The binder covers a surface of a universal stress protein family member from Alphaproteobacteria, made up of the strand at the C-terminal end of the target sequence and the helices and loops beside it.

Target sequence: MTQCMLLAVDGSQGGDRALEYSIAQVKDRGIELIVAYVIEWSPYSFNTPEENAERHKRRESEISRAKKTIIDPAMEKLAGHNIKAESIVRHGAPVETLNDLAKKHNVDQIVIGRRGQSGIKSLLFGSVAGSLIQTSEVPITVVP

Starting minibinder, 64 residues: LPIELEPTRSPRGEPAYILSFEVGDVIHAALALARDIDVEAIRRLNPTEEQARAILAEVARLRR

Predicted starting complex, target first:
């Protein structure tokens, strides 16, 4: 049975450590890797055809930008290590979307960087990581 | 080896624990229902045998 790891990238340069960790874990081990970026959507209401068309155009542009600036550099680095990986960009709520992706792809763990969390308690994480730990059916690996 | 078991409730309100431990500076964590903690759930976190034994012992102590 082949293991599968989901790496949640966040677009920050701090996320590079989570990518490096994932490379080290999967390289030469036959572990599948999925790289996912979730674009947090705006809860706007659009009432006219022009407003709806503008929203669709904006979403397409956001996906294209995420691929160019976040996904492609990560995939390039993985290819440099001879790691074949899938990539996924989705709009949605980050925690729900990542948990849904983990179920859909039968993922064995989610890897995520520790971001924005500082100094309160040893178990306090960024809001996405903490919520994943509380809600996910799979283990969460948090890379500082 | 900082190994922690924090009592909590699952999203459905069931008794649960957050299991966590460190390997180097990387933190491994999972939510497990209190009734479902077993060797296989712990092994999915890729602990050392010493860590796994410590987690299972602490679970047994808390359940008693």
């Amino acid at each position: 049975m082949t293991q599968c790891m989901l790496l949640a990238v966040d677009g920050s340069q701090g996320g590079d450590r989570a990518l490096e960790y994932s490379i080290a874990q999967v390289k030469d081990r036959g572990i599948e890797l999925i790289v996912a970026y979730v674009i947090e959507w705006s809860p706007y209401s659009f009432n006219t055809p022009e407003e709806n068309a503008e929203r669709h155009k904006r979403r397409e542009s956001e996906i294209s930008r995420a691929k160019k600036t976040i996904i492609d550099p990560a995939m390039e680095k993985l290819a440099g290590h001879n790691i074949k990986a899938e990539s996924i960009v989705r709009h949605g709520a980050p925690v729900e979307t990542l948990n849904d992706l983990a179920k859909k792809h039968n993922v064995d763990q989610i890897v995520i960087g520790r971001r924005g969390q500082s100094g309160i308690k040893s178990l306090l994480f960024g809001s996405v990581a903490g919520s994943l730990i509380q809600t996910s059916e799979v283990p969460i690996t948090v890379v500082p | 080896l900082p190994i922690e078991l924090e009592p909590t409730r699952s999203p459905r309100g069931e008794p649960a624990y957050i299991l966590s431990f460190e390997v180097g500076d990387v933190i491994h964590a999972a939510l497990a229902l209190a009734r479902d903690i077993d060797v296989e759930a712990i092994r999915r976190l890729n602990p050392t045998e010493e860590q796994a034994r410590a987690i299972l012992a602490e679970v047994a102590r808390l359940r008693r």

All structures and effects described here come from computational prediction, not from measurement.

In the starting design, the binder's third strand pairs with the target strand, with backbone hydrogen bonds from binder Ile27 and Ala29 to target Val142 and Ile140, respectively. Each trial mutates the current lead, initially this design, and is compared with it.

Trial 1 is V26M/L45F. Binder Val26, in the third strand, rests against target Tyr21 and Val143, and binder Leu45, in a loop, meets target Pro139. The prediction is greatly impaired binding. The variant cannot be placed reliably on the target. Either larger side chain might crowd its partners, but their effects cannot be separated.

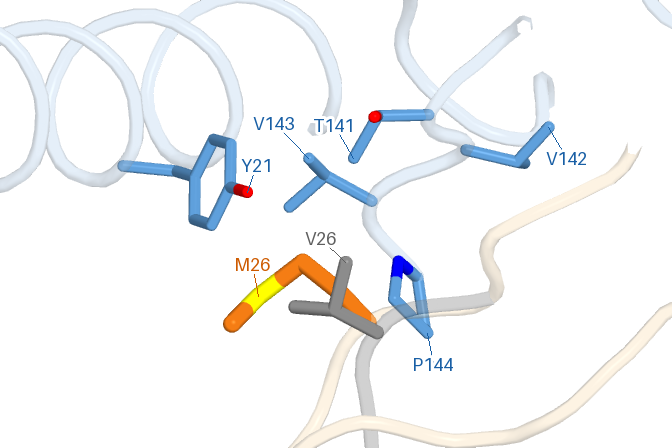
V26M, with the old side chain in gray, the new one in orange, and target residues including Tyr21 and Val143 in blue. Here and below, any dashes link polar atoms that lie close in one sampled model; the text follows the consensus of the predictions, so the two can differ.

Trial 2, E22R, reverses the charge of a second-strand residue that has no stable target contact. The variant is expected to roughly match the current lead as a binder. Arg22 lies near target Arg114, a pairing of like charges that offers no attraction but seems to cost little.

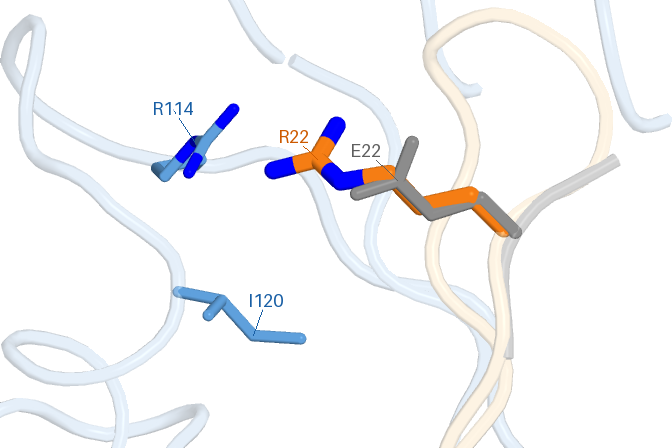
E22R with target Arg114 and Ile120.

Trial 3, S20A, removes the hydroxyl from another second-strand residue without a steady partner. In this binder, the mutation has little effect on predicted binding. Ala20 only grazes target Ile120. Binder Glu4 gains contact with target Ile120 and Lys121, and binder Glu6 with target Leu124, without evident benefit.

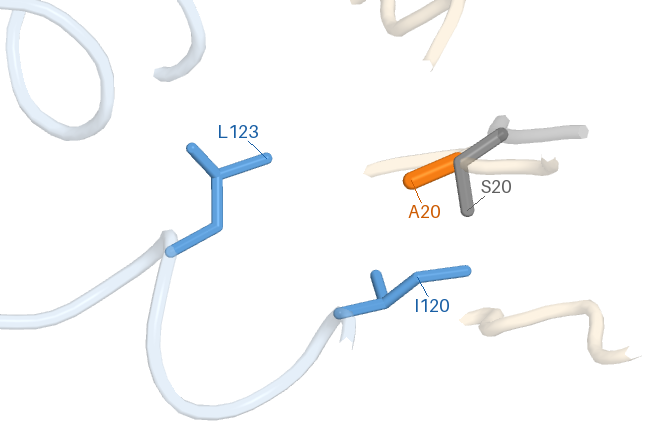
S20A with target Ile120 and Leu123.

Trial 4, A29L, enlarges the third-strand residue that pairs with target Ile140 and touches target Ile133. Modelled binding is far weaker, and no dependable bound arrangement emerges. Leucine may fit poorly where strand pairing holds the backbone close to the target.

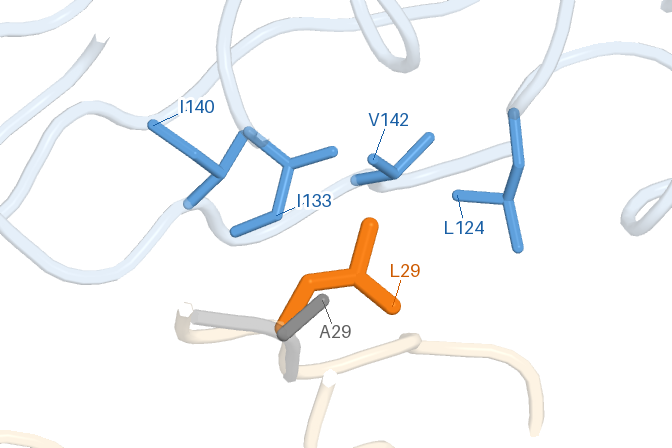
A29L with target Leu124, Ile133, Ile140 and Val142.

Trial 5, V26S, puts a small polar residue in place of the valine lying against target Tyr21 and Val143. The current lead is predicted to remain much the better binder. The variant's position is uncertain, plausibly because serine gives up both the nonpolar surface and the strand preference of valine.

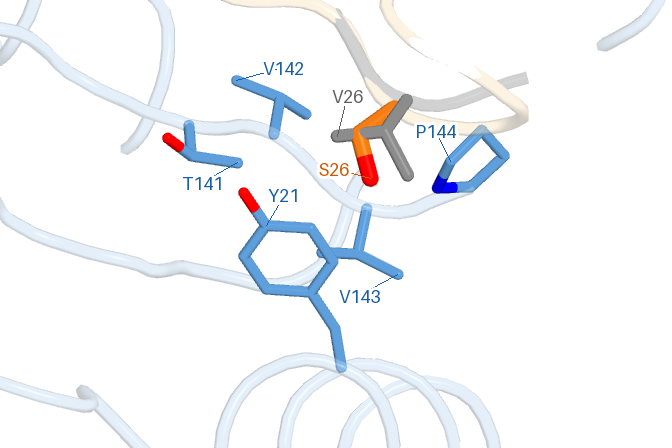
V26S with target Tyr21 and Thr141 through Pro144.

Trial 6, E4Y, changes a first-strand glutamate that brushes target Ser122. The mutation leaves computed binding about the same. Tyr4 finds no lasting partner, so its ring probably adds little, although binder Ile18 now reaches target Gln134.

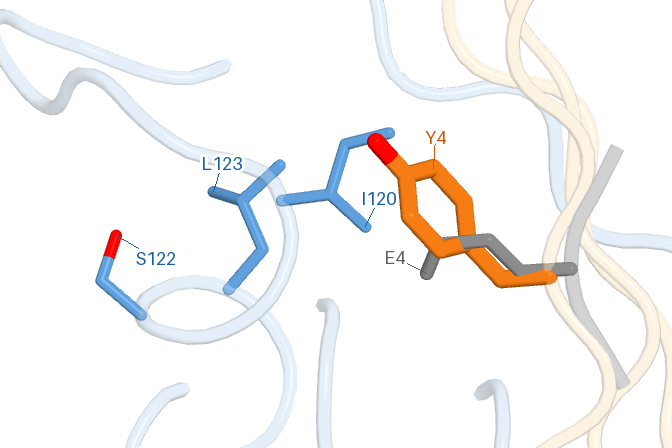
E4Y with target Ile120, Ser122 and Leu123.

Trial 7 is I27N/R44I. Binder Ile27 pairs with target Val142 and contacts Phe125, while binder Arg44, in the first helix, leans on target Pro139. The predicted result is a large loss of binding, with no reliable complex. Making the paired strand more polar is a plausible cause, but R44I may also contribute.

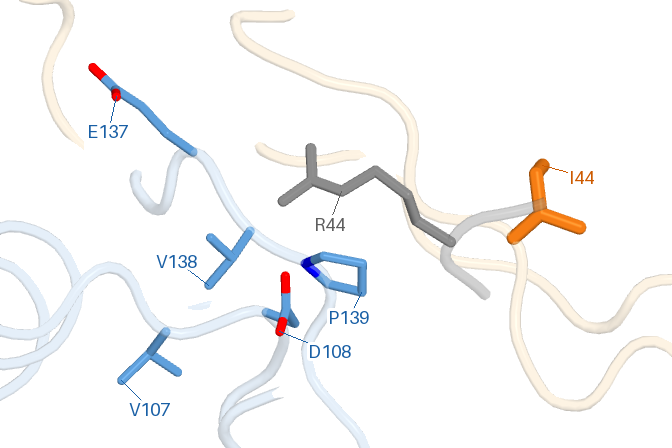
R44I, overlaid on the earlier design's pose, with target Glu137, Val138 and Pro139.

Trial 8, A29Q, brings a longer, polar side chain to the alanine position beside target Ile133 and Ile140. The current lead is expected to bind far better than this variant, whose placement is unresolved. An amide would probably be hard to accommodate among these nonpolar target residues.

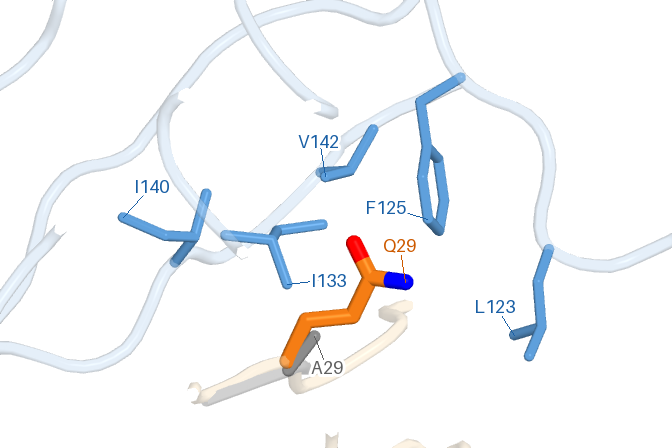
A29Q, overlaid on the earlier design's pose, with target Phe125, Ile133, Ile140 and Val142.

Trial 9, E4L, replaces the glutamate that lightly touches target Ser122. The mutation makes essentially no difference to predicted binding. Leu4 merely skims target Leu123, which suggests, as the tyrosine did, that this position is peripheral. The starting design is still the current lead.

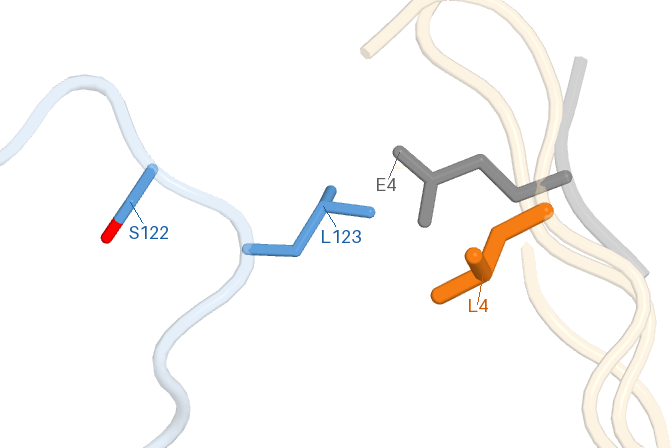
E4L with target Ser122 and Leu123.

Trial 10, E6I, changes the next glutamate along the first strand, one in faint contact with target Leu123. The prediction is improved binding, and the variant becomes the current lead. Ile6 settles against target Ile120 and Lys121. Binder Glu4 also meets target Ile120, and binder Ile18 reaches target Ile120 and Leu124. A nonpolar, strand-favoring side chain likely suits this hydrophobic stretch of the target better than a carboxylate does.

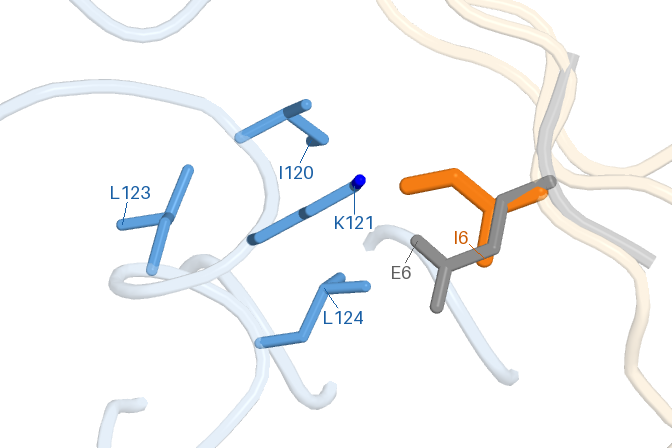
E6I with target Ile120, Lys121, Leu123 and Leu124.

Trial 11, I18V, shortens the second-strand residue now touching target Ile120, Leu124 and Ile133. The variant is predicted to bind about as well as the current lead and is not kept. Val18 retains the same partners, and binder Ile6 adds contact with target Leu124, perhaps making up for the lost carbon.

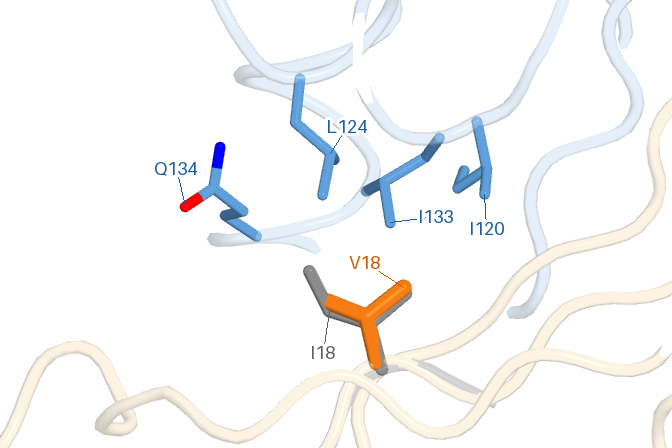
I18V with target Ile120, Leu124, Ile133 and Gln134.

Trial 12, L45Y, places an aromatic ring at the loop position against target Pro139. The mutation sharply impairs modelled binding. Tyr45 still touches that proline, but binder Ile6, Ile18 and Ile27 lose contact with target Lys121, Ile120 and Gly119, respectively. The bulkier ring may shift the binder and loosen packing elsewhere, which would also fit the result for the pair containing L45F.

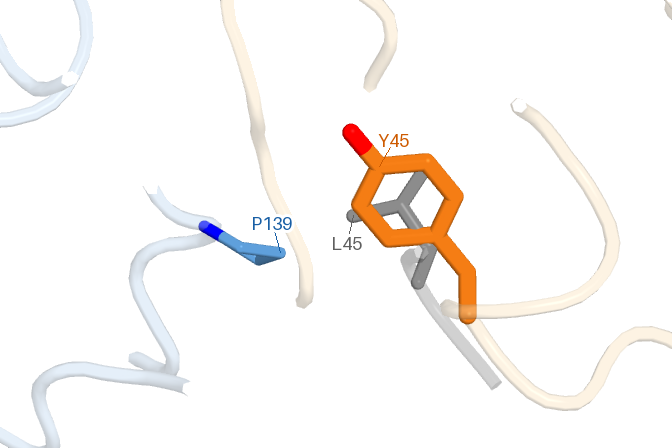
L45Y with target Pro139.

Trial 13, V26S/A29I, alters both the valine against target Tyr21 and Val143 and the alanine beside target Ile133 and Ile140. Computed binding falls steeply, and the complex is poorly defined. V26S alone had a similar effect on the starting design, so this result says little about Ile29.

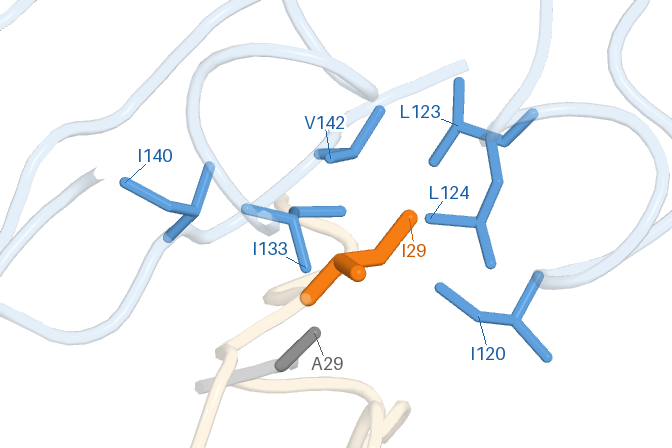
A29I, overlaid on the earlier design's pose, with target Leu124, Ile133, Ile140 and Val142.

Trial 14 is S20A/V59F. In the current lead, binder Ser20 touches target Ile120, while binder Val59, in the second helix, has no consistent target contact. The variant is predicted to outperform the current lead by a wide margin and replaces it, carrying E6I along.

Ala20 stays against target Ile120, and Phe59 still has no regular partner on the target. Binder Thr8 gains a hydrogen bond to target Gln134, and binder Glu22 both rests on target Ile120 and hydrogen-bonds to its backbone. Meanwhile, binder Ile6 leaves target Lys121, and binder Ile18 leaves target Ile120 and Leu124. Alanine may suit its nonpolar neighbor better than serine, and phenylalanine may alter the binder's own packing. Neither can be given the credit, since S20A was neutral in the starting design and V59F is untested alone.

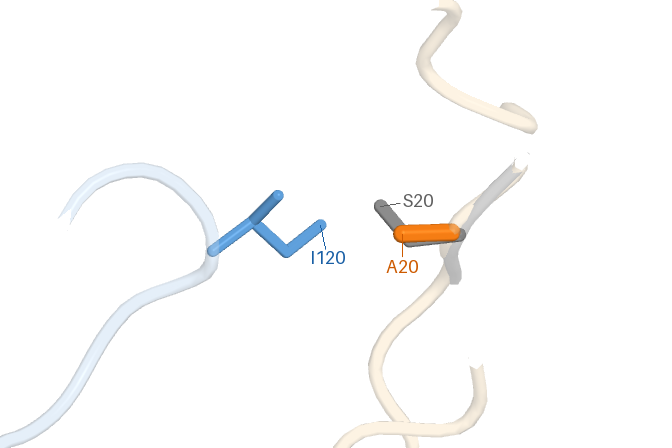
S20A with target Ile120.

Trial 15 is A29W/R63L. Binder Ala29 still adjoins target Ile133 and Ile140, and binder Arg63, in the second helix, hydrogen-bonds to the backbone of target Ser136. Together the mutations severely weaken predicted binding, leaving no trustworthy placement. Tryptophan is probably too large for the site, and a leucine side chain cannot make the arginine's hydrogen bond, so either could be responsible.

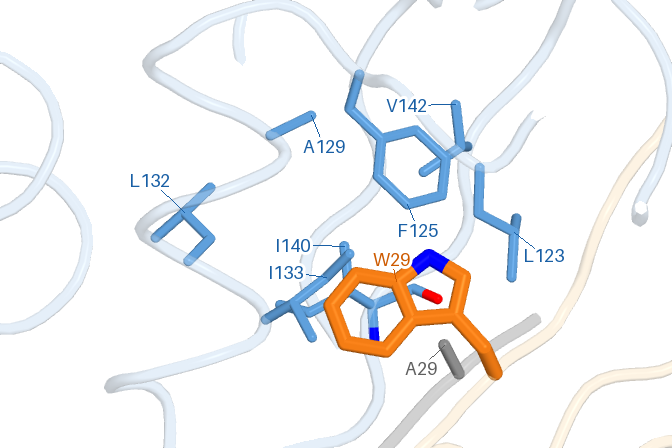
A29W with target Phe125, Leu132, Ile133 and Ile140.

Trial 16, A29K/R53F, changes the same alanine along with binder Arg53, a second-helix residue hydrogen-bonded to target Tyr21. The prediction is much poorer binding, with no settled bound position. Burying a lysine charge among nonpolar residues and losing the hydrogen bond are both plausible costs, though neither is isolated here.

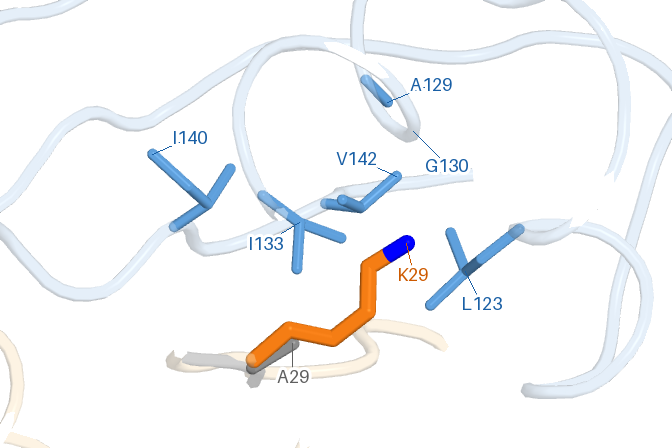
A29K, overlaid on the earlier design's pose, with target Ala129, Ile133, Ile140 and Val142.

Trial 17 is P11H/A29I. Binder Pro11 lies in a loop against target Thr135, and binder Ala29 sits by target Ile133 and Ile140. The variant is expected to bind about as well as the current lead, which is retained. Ile29 preserves both the packing on target Ile133 and the backbone pairing with Ile140. Binder His11 and Arg9 form backbone hydrogen bonds to target Gln134 as binder Thr8 loses its bond there. Binder Ile18 trades target Ile133 for Leu124, and binder Glu4 leaves target Ile120.

Position 29 can therefore hold more than a methyl group in this setting. Beta-branched isoleucine may suit the strand better than leucine does, although P11H or the mutations already carried forward could be compensating.

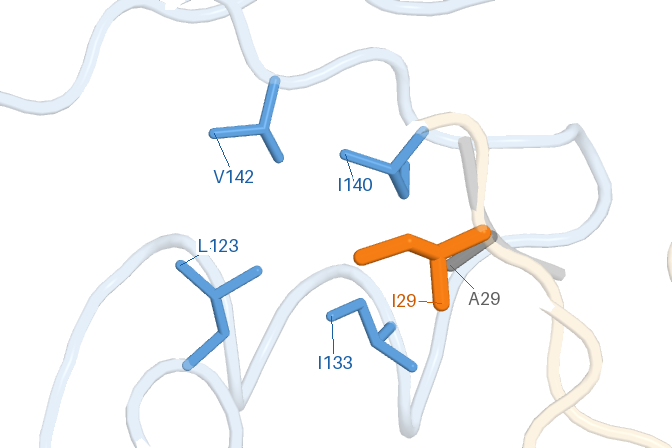
A29I with target Leu123, Ile133, Ile140 and Val142.

Trial 18 is T8S/H28T. Binder Thr8, in the first strand, hydrogen-bonds to target Gln134, and binder His28, in the third, both bonds to and rests against target Thr141. The mutations leave predicted binding essentially unchanged and are not kept. Ser8 and Thr28 maintain the hydrogen bonds, which probably explains the tolerance. The histidine's packing is lost, while binder Arg53 gains hydrogen bonds to target Gln109 and Thr141.

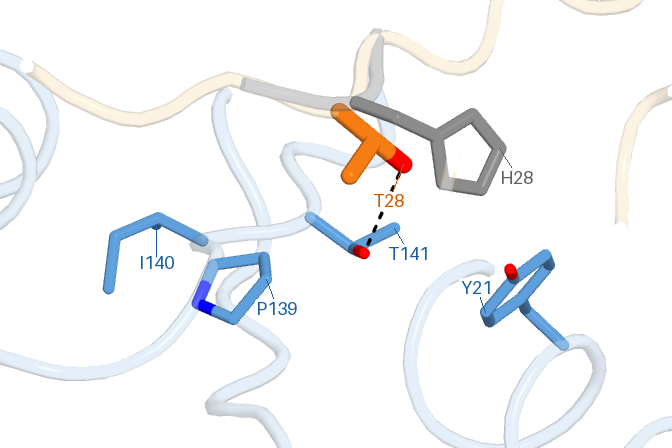
H28T with target Tyr21, Pro139, Ile140 and Thr141.

The best design overall is that of trial 14, which carries E6I/S20A/V59F. It has a confidently modelled interface and is predicted to bind far better than the starting design.

Final sequence: LPIELIPTRSPRGEPAYILAFEVGDVIHAALALARDIDVEAIRRLNPTEEQARAILAEFARLRR

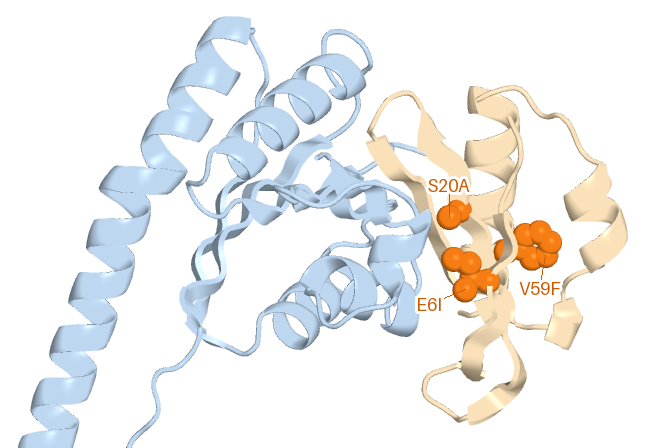
The final complex, with the target in pale blue, the binder in pale orange and the side chains that differ from the start as orange spheres.

For this target, the predictions favor a binder strand whose positions 27 and 29 pair with target Val142 and Ile140, supported by nonpolar side chains of suitable shape. That means valine at binder position 26 against target Tyr21 and Val143, isoleucine retained at 27, and alanine at 29 against target Ile133, with isoleucine tolerated there in one setting. They also favor nonpolar cover for target Ile120, Leu124 and Ile133, supplied by isoleucine at binder position 6 and isoleucine or valine at 18. Alanine at 20 is favored in combination with phenylalanine at 59.

Around this core, the predictions accept different hydrogen-bonding residues: threonine or serine at binder position 8 for target Gln134, and histidine or threonine at 28 for target Thr141. Binder positions 4 and 22 tolerate the mutations tried in the starting design, although both engage target Ile120 in the final one. The predictions argue against serine at binder position 26, leucine or glutamine at 29, and tyrosine at 45. Methionine at 26, asparagine at 27, tryptophan or lysine at 29, phenylalanine at 45 and nonpolar replacements for binder Arg44, Arg53 and Arg63 are also suspect, though each was tried only alongside another mutation.